Scientist: Let's start from the two sequences. The target is a DUF2442 domain-containing protein from Verrucomicrobiota, possibly just one domain of it: MRSHLKALRHNGDFRIVFSYADGLVAELDFGQYVGMEQGPVVEALQDEQFFDQAFVDHGALTWPSGYDVCPDVLRFWCEQGRVCSHEETDAYFLHALPRAEPAGK
The binder is a nanobody (VHH) of 118 residues, and this is the first template: QVQLQESGGGLVQAGGSLRLSCAASGTSYSINIMGWYRQAPGKERELVAGITSAGITKYADSVKSRFTISRDNAKNTVYLQMNSLKPEDTAVYYCAALFLFDSSGFYWGQGTQVTVSS

This is the structural model for those sequences.
Amino acid sequence: MRSHLKALRHNGDFRIVFSYADGLVAELDFGQYVGMEQGPVVEALQDEQFFDQAFVDHGALTWPSGYDVCPDVLRFWCEQGRVCSHEETDAYFLHALPRAEPAGK
Amino acid sequence: QVQLQESGGGLVQAGGSLRLSCAASGTSYSINIMGWYRQAPGKERELVAGITSAGITKYADSVKSRFTISRDNAKNTVYLQMNSLKPEDTAVYYCAALFLFDSSGFYWGQGTQVTVSS
């Protein structure tokens, strides 16, 4: 719920302003995220016209191709005030893995 | 659809070793975090080990120094080398995958039984 994205607004040059129901507002610069060293996963996003088609789908940052960013990841970046590196993001979520899970779905 | 398939479980005497493998299929993307959980009868499923695509690892205190997690990113496969096994390691071991992008979410395998006899 806290990570459920309420709204986004494109601000040009691979920048997006995100808004959450709890009052968090952050502008993030995706210029480095969509950079040339990313694999095929982010290559389509390098086209600014396509990048600007991002929207909110069920609280997640989503592009028309179906590519999305986990709501918890985006919330983490918004709280940091920047798009964090792959290593930083992966390490954060490795550390945040639940120690125990109930059995089932 | 993402599917995780564990293998390598079985019966082993205390002090012995086993190596678990888990292959992911149904995705063309690299998996951000892979790991192992285990569940003994009557207990919650607990984290055993996790590993990022860059090779950064995390272990439960109870398995530190005895278990080693590794992965082969090209095959989307994670491994758990289990040494110096104890009866308290007896559990169903579940592979887990966490995608942070594109089909983001937490995915589970069906589990493989590890039984350590005294």
């Amino acid at each position: 719920m806290r990570s459920h994205l309420k709204a986004l607004r494109h601000n040009g040059d691979f920048r997006i302003v995100f808004s959450y129901a709890d009052g968090l507002v952050a502008e993030l610069d995706f210029g480095q995220y969509v950079g040339m060293e990313q694999g095929p996963v982010v290559e389509a996003l390098q086209d600014e016209q396509f990048f600007d088609q991002a929207f909110v789908d069920h609280g997640a940052l989503t592009w028309p191709s179906g590519y999305d960013v986990c709501p918890d990841v985006l919330r983490f970046w918004c709280e940091q005030g920047r798009v964090c590196s792959h290593e930083e993001t992966d390490a954060y979520f490795l550390h945040a893995l639940p120690r125990a899970e109930p059995a089932g779905k | 659809q993402v599917q995780l398939q564990e293998s390598g479980g079985g019966l082993v005497q205390a002090g012995g070793s086993l190596r678990l493998s888990c292959a992911a299929s149904g995705t063309s993307y690299s998996i951000n975090i892979m790991g192992w959980y285990r569940q003994a009868p009557g207990k919650e499923r607990e984290l055993v080990a996790g590993i990022t695509s860059a090779g950064i690892t995390k272990y439960a205190d109870s398995v530190k120094s005895r278990f080693t997690i590794s992965r082969d990113n090209a095959k989307n496969t994670v491994y758990l080398q289990m040494n110096s096994l104890k009866p308290e390691d007896t559990a169903v071991y579940y592979c887990a995958a966490l995608f942070l992008f594109d089909s983001s979410g937490f995915y589970w395998g069906q589990g493989t039984q590890v039984t350590v006899s005294s």
Both chains are numbered sequentially, so the nanobody's numbers follow no antibody scheme. Where does it sit?

Colleague: First, a caution: the structures and the outcomes here are all computed, no assay stands behind them, and whether any of these nanobodies binds is unknown. In the model, the site on the target is mostly greasy, with F93, L94 and L97 on one side and V69, V73 and W77 on another. Acids are scattered through it: D68, D90 and E101.

On the nanobody, CDR1 offers N32, which hydrogen-bonds to target D90, and I33, which packs against F93, L94 and L97. CDR2 lies over target L94. CDR3 does much of the work: L100 and D102 pair backbone to backbone with target C70 and D68, while F101 sits among Y67, V69, V73 and W77. The framework adds Y37, E44, R45, L47 and W108 around target residues 97 to 101.

A variant replaces the template only if it is predicted to be better.

Scientist: Take CDR2 first. What does K58Y do, swapping a lysine for a tyrosine?

Colleague: K58Y is disfavored by the calculation, a plain loss. K58 packs on target L94, and its side chain hydrogen-bonds to the backbone of H95. Y58 still packs on L94 but no longer makes that bond, which probably accounts for some of the loss. Framework contacts from R45 to E101 and from L47 to R99 also disappear.

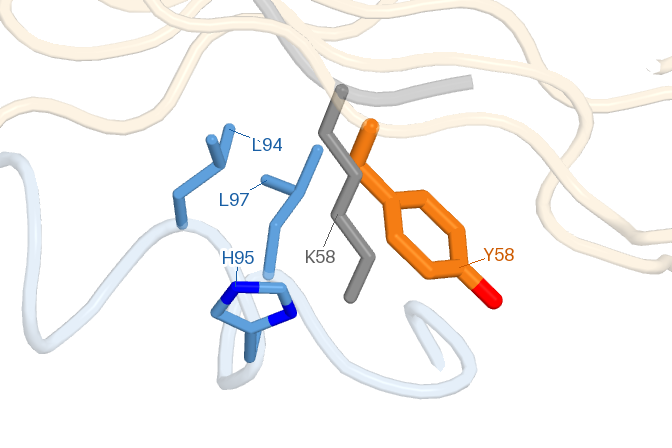
K58Y, with the old side chain in gray, the new one in orange and target residues L94, H95 and L97 in blue. Here and below, any dashes link polar atoms that lie close in one sampled model; the description keeps to bonds found in a majority of the models.

Scientist: In CDR3, D102M trades an acid for a longer, greasy side chain. How does that variant fare?

Colleague: It is predicted to bind about as tightly as the template, so the template stays. D102 packs on target Y67 and bonds to D68 through its backbone. M102 keeps those backbone bonds and spreads onto V41 and G66 as well. The backbone does the bonding in both cases, which may be why the side chain matters so little.

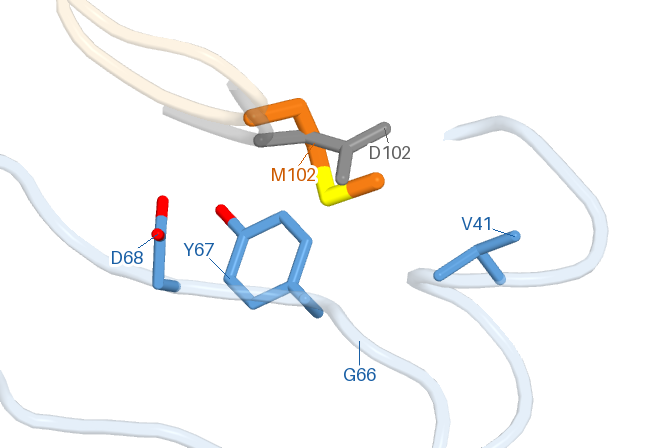
D102M beside target residues V41, G66, Y67 and D68.

Scientist: Next, two CDR3 mutations together, L100M/F106L. Both new side chains are still greasy.

Colleague: A large predicted loss. In the template, L100 pairs with the backbone of target C70 and packs on V73, D90 and F93, while F106 packs on L97. For the variant, the model finds no placement it can trust, so there are no new contacts to read. The two mutations came together, and neither can be blamed alone.

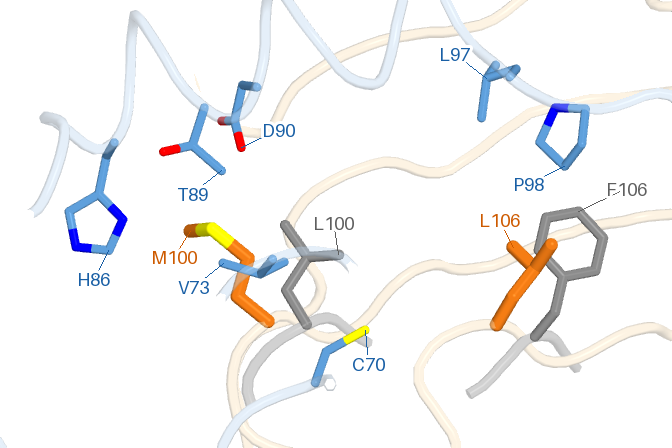
L100M and F106L, with target residues including C70, V73, D90 and L97.

Scientist: And N32L/L98R? That puts a greasy residue in CDR1 and a positive charge in CDR3.

Colleague: The calculation disfavors it strongly. N32 hydrogen-bonds to target D90, whereas L98 only grazes F93 and L97. Again the variant has no reliable pose. Leucine cannot make a side-chain hydrogen bond to D90, which may contribute, but the pair doesn't show how much L98R adds.

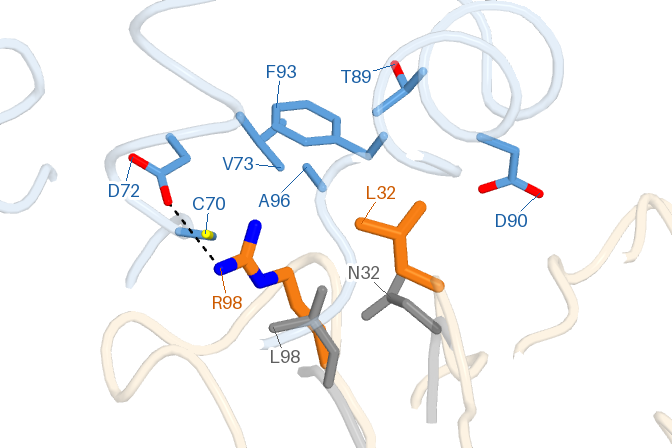
N32L and L98R, with target residues including D90 and F93.

Scientist: Back to CDR2 with G50L/K58L, two leucines at once.

Colleague: Computed to be unfavorable, by a plain margin. G50 hardly contacts the target, while L50 packs on L94 and L97. L58 covers L94 and R99 but gives up the lysine's hydrogen bond to the backbone of H95. So the variant gains greasy contact and still loses. The missing bond is a likely factor, as it was with K58Y, though L50 may share the blame.

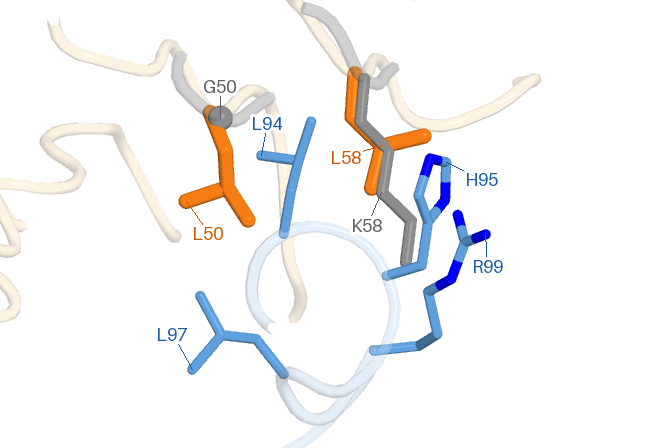
G50L and K58L near target residues L94, H95, L97 and R99.

Scientist: What about F101W in CDR3, one aromatic for a bigger one?

Colleague: It is predicted to bind more weakly, again a plain loss. F101 packs on target Y67, V69, V73 and W77. W101 holds the last three, drops Y67 and picks up H86. That is nearly an even trade, so the contacts don't really explain the result. Perhaps the larger ring simply fits less well.

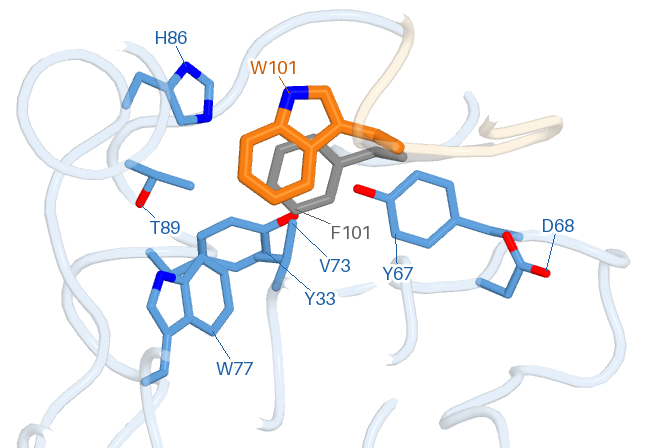
F101W among target residues including Y67, V73, W77 and H86.

Scientist: S104H replaces a small CDR3 side chain with a polar ring. Better or worse?

Colleague: Favored by the calculation, a plain gain, so S104H joins the template. S104 packs only on target C70. H104 packs on D68, C70 and P71, and it hydrogen-bonds to D68. A larger polar side chain next to an acid plausibly earns its place by doing both.

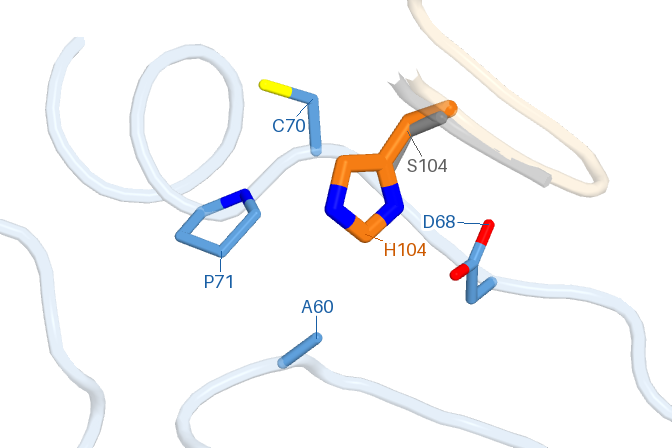
S104H beside target residues A60, D68, C70 and P71.

Scientist: On that new template, I56L in CDR2 only reshapes a greasy side chain.

Colleague: And the prediction hardly moves, so I56 stays. Both residues pack on target L94, and L56 adds A91. Elsewhere the modelled interface shifts: I33 loses L97, and L100 loses its backbone pairing with C70. The two side chains are similar in size and greasiness, which fits the small effect.

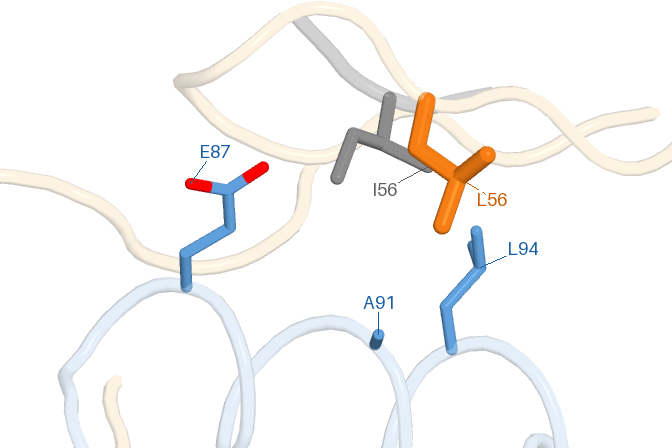
I56L near target residues E87, A91 and L94.

Scientist: Now G50Y by itself, a large ring where CDR2 has no side chain at all.

Colleague: That is a large predicted loss. G50 barely meets target L94 and L97, and with Y50 the model can no longer place the nanobody with confidence. The likely reason is size: this spot seems to have little room for a bulky ring.

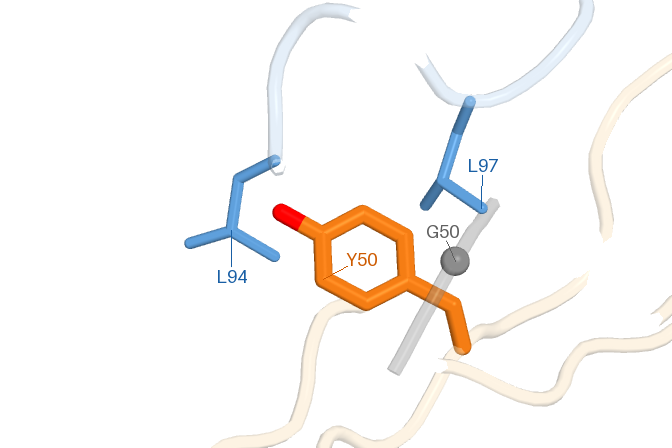
G50Y near target residues L94 and L97.

Scientist: L98W, in CDR3, also adds bulk. What happens there?

Colleague: This one is predicted to bind more tightly, by a plain margin, and the template now carries S104H and L98W. L98 just brushes target L97, whereas W98 packs on both F93 and L97. A broad aromatic side chain suits greasy neighbors like these, and that probably drives the gain.

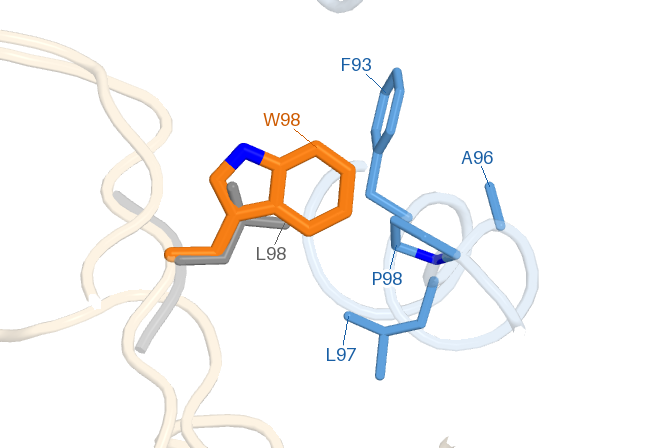
L98W near target residues F93, A96, L97 and P98.

Scientist: Try G50D/F106W, then: an acid in CDR2 and a larger aromatic in CDR3.

Colleague: Strongly disfavored by the calculation. G50 scarcely touches target L94 and L97, and F106 packs on L97. The variant gives no dependable pose, so its contacts can't be compared. A charge at position 50 would face greasy residues, a plausible problem, but nothing here separates it from F106W.

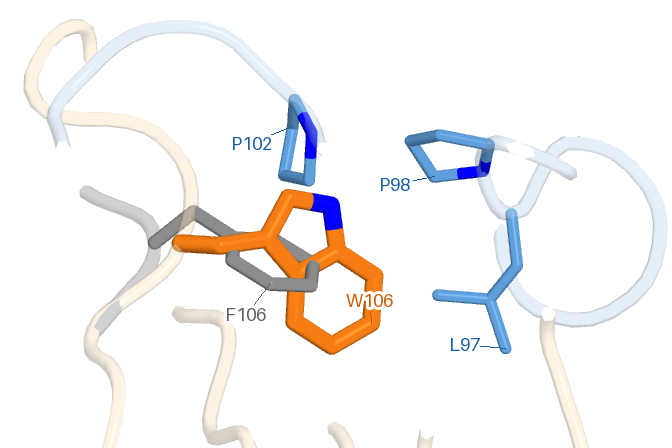
F106W laid onto the earlier design's pose, with target residues L97, P98 and P102.

Scientist: F101W comes up again, this time with H104Y, as F101W/H104Y.

Colleague: Computed to be very unfavorable. W101 keeps target W77 and H86, gains Y33, T89 and a hydrogen bond to D90, but leaves Y67, V69 and V73. Y104 still hydrogen-bonds to D68 through its side chain and adds V69, yet the backbone bond from position 104 is gone. So are the backbone pairings of L100 with C70 and D102 with D68. Losing that backbone network may outweigh the new contacts. F101W is already unfavorable alone; H104Y's own share is unknown.

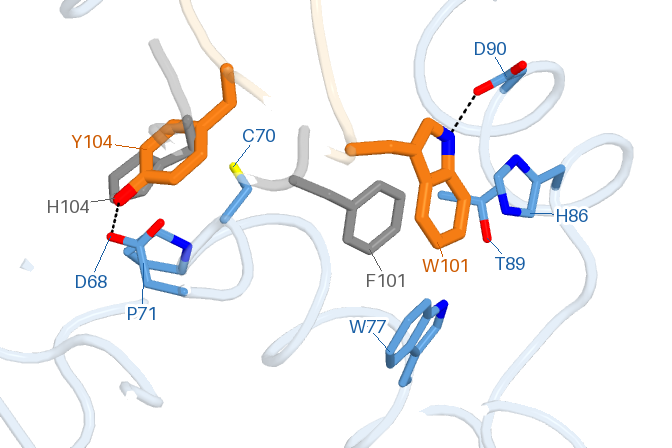
F101W and H104Y, with target residues including D68, C70, W77 and D90.

Scientist: L100H puts a polar ring in the middle of CDR3. Does that help?

Colleague: No, the predicted loss is large. The surprise is that H100 keeps the backbone pairing with target C70, still packs on V73, and gains T89 and a hydrogen bond to D90. What it gives up is F93. A polar ring probably sits less comfortably than leucine in greasy surroundings, but the contacts alone don't account for so large a drop.

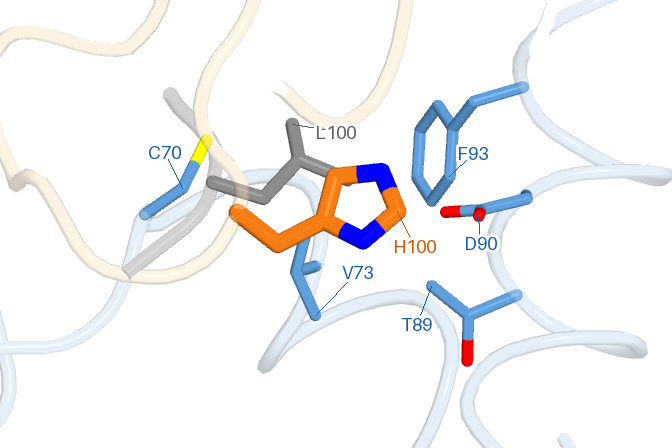
L100H near target residues C70, V73, T89, D90 and F93.

Scientist: Then T57L/F101L, a CDR2 mutation paired with one in CDR3.

Colleague: Predicted to bind much more weakly. Position 57 only skims target L94, before and after. F101, in this template, packs on Y67, V69, V73, W77 and H86, while L101 retains only V69 and H86. Leucine has no aromatic ring and covers less, so F101L is the likelier culprit, although the pair doesn't prove it.

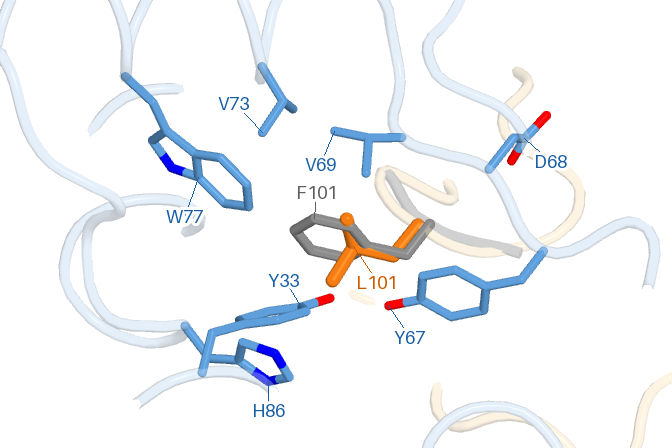
F101L among target residues including Y67, V69, V73, W77 and H86.

Scientist: In CDR1, N32T keeps a polar side chain but shortens it.

Colleague: It still comes out as a large predicted loss, with no other mutation to share it. N32 hydrogen-bonds to target D90 and packs on it. With T32 the model has no trustworthy pose, so the fate of that bond can't be read. The shorter side chain may not replace what asparagine does.

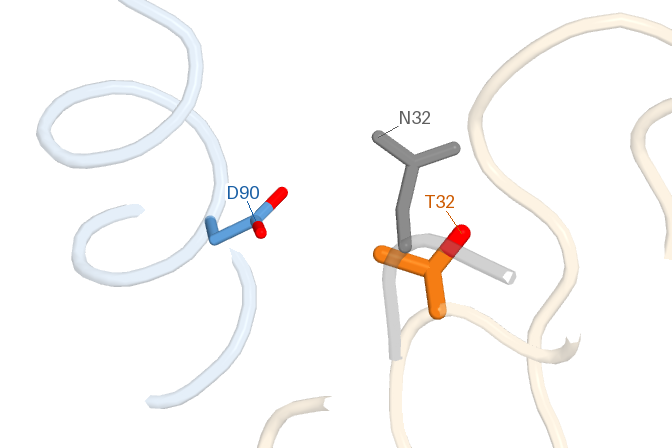
N32T beside target residue D90.

Scientist: K58R/D102G keeps the positive charge in CDR2 and strips a CDR3 side chain to nothing. What does the prediction say?

Colleague: A plain gain, and both mutations enter the template. R58 hydrogen-bonds to the backbone of target L94 and H95 and packs on both, where K58 reaches only the H95 backbone and packs on L94. G102 keeps the backbone pairing with D68 but loses the packing on Y67, which Y29 now takes up. The extra bonding by arginine is a reasonable explanation, but D102G may contribute too.

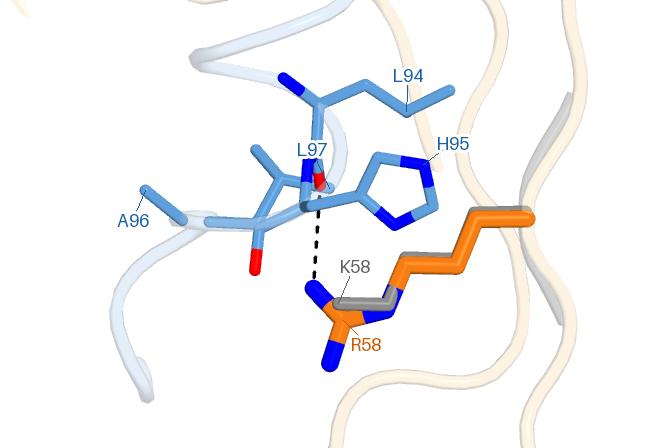
K58R near target residues L94, H95, A96 and L97.

Scientist: On that template, N32L/S53Y changes CDR1 and CDR2 together.

Colleague: The calculation disfavors it heavily. N32 bonds to and packs on target D90, while S53 hardly reaches it. No confident placement comes back for the variant. Leucine's inability to hydrogen-bond is again a plausible part of the trouble; S53Y can't be judged from this pair.

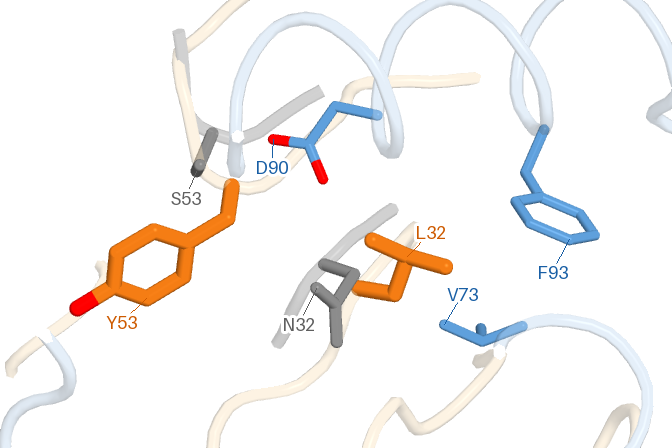
N32L and S53Y near target residues V73, D90 and F93.

Scientist: T57I is a small CDR2 change, polar to greasy.

Colleague: It makes next to no predicted difference, and T57 stays. Both side chains merely graze target L94, so there is little contact to win or lose.

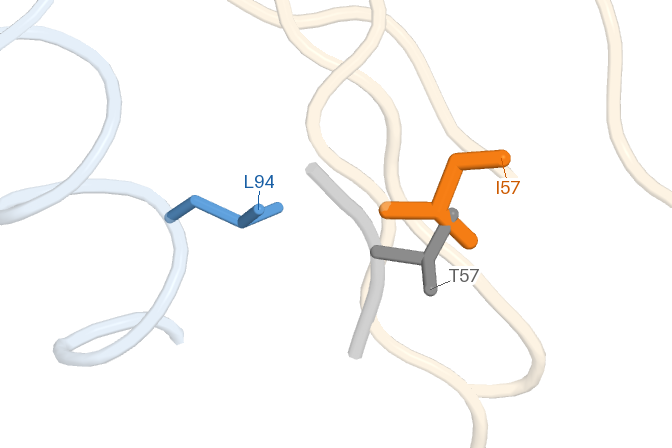
T57I beside target residue L94.

Scientist: And N32G/S103F, which removes one side chain and enlarges another?

Colleague: Computed to be unfavorable, a plain loss. G32 has no side chain to bond with, and only a faint contact with target D90 remains. F103 touches D68 as lightly as S103 does. L100 gains packing on D90 and W108 on E101, without rescuing the variant. The lost hydrogen bond is the likeliest reason. Why this loss is smaller than N32T's, the contacts don't say.

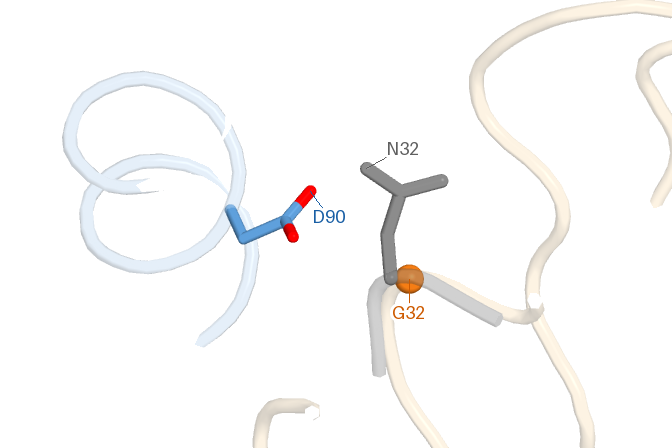
N32G beside target residue D90.

Scientist: So which design stands at the end?

Colleague: The template carrying K58R, L98W, D102G and S104H, with a large predicted gain over the starting nanobody and a confidently modelled interface. Its sequence is: QVQLQESGGGLVQAGGSLRLSCAASGTSYSINIMGWYRQAPGKERELVAGITSAGITRYADSVKSRFTISRDNAKNTVYLQMNSLKPEDTAVYYCAAWFLFGSHGFYWGQGTQVTVSS

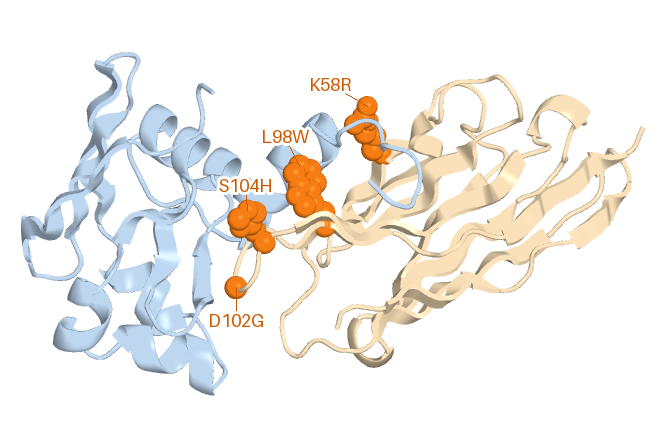
The whole final complex, with the target in pale blue, the nanobody in pale orange and the side chains that differ from the start as orange spheres.

Scientist: What does this target want from a binder, then?

Colleague: The predictions favor a greasy, aromatic CDR3 framed by a few well-placed polar groups. At 98, tryptophan is favored over leucine, against target F93 and L97. At 101, phenylalanine is best of those tried: tryptophan loses alone, and leucine loses in a pair. At 100, leucine is favored over histidine, a warning against polarity near V73 and F93, even when it brings a bond to D90. At 104, histidine beats serine beside D68.

In CDR1, the predictions favor keeping N32 for D90. Threonine fails alone, and leucine and glycine fail in pairs. In CDR2, position 58 appears to want a long, basic side chain that bonds to the target's backbone near H95. Tyrosine loses alone and leucine in a pair, while arginine's gain came alongside D102G.

The main thing to avoid is filling position 50. Tyrosine there is strongly disfavored, and leucine and aspartate appear only in losing pairs.

Scientist: And where is there freedom, or doubt?

Colleague: Positions 56 and 57 tolerate the single greasy swaps tried, I56L and T57I. Position 102 tolerates methionine, and glycine sits in the final design, so its backbone pairing with D68 seems to matter more than its side chain. F106 changed only within losing pairs, so keeping it is the cautious choice, not a proven need. All of this describes what the predictions favor; binding itself remains to be measured.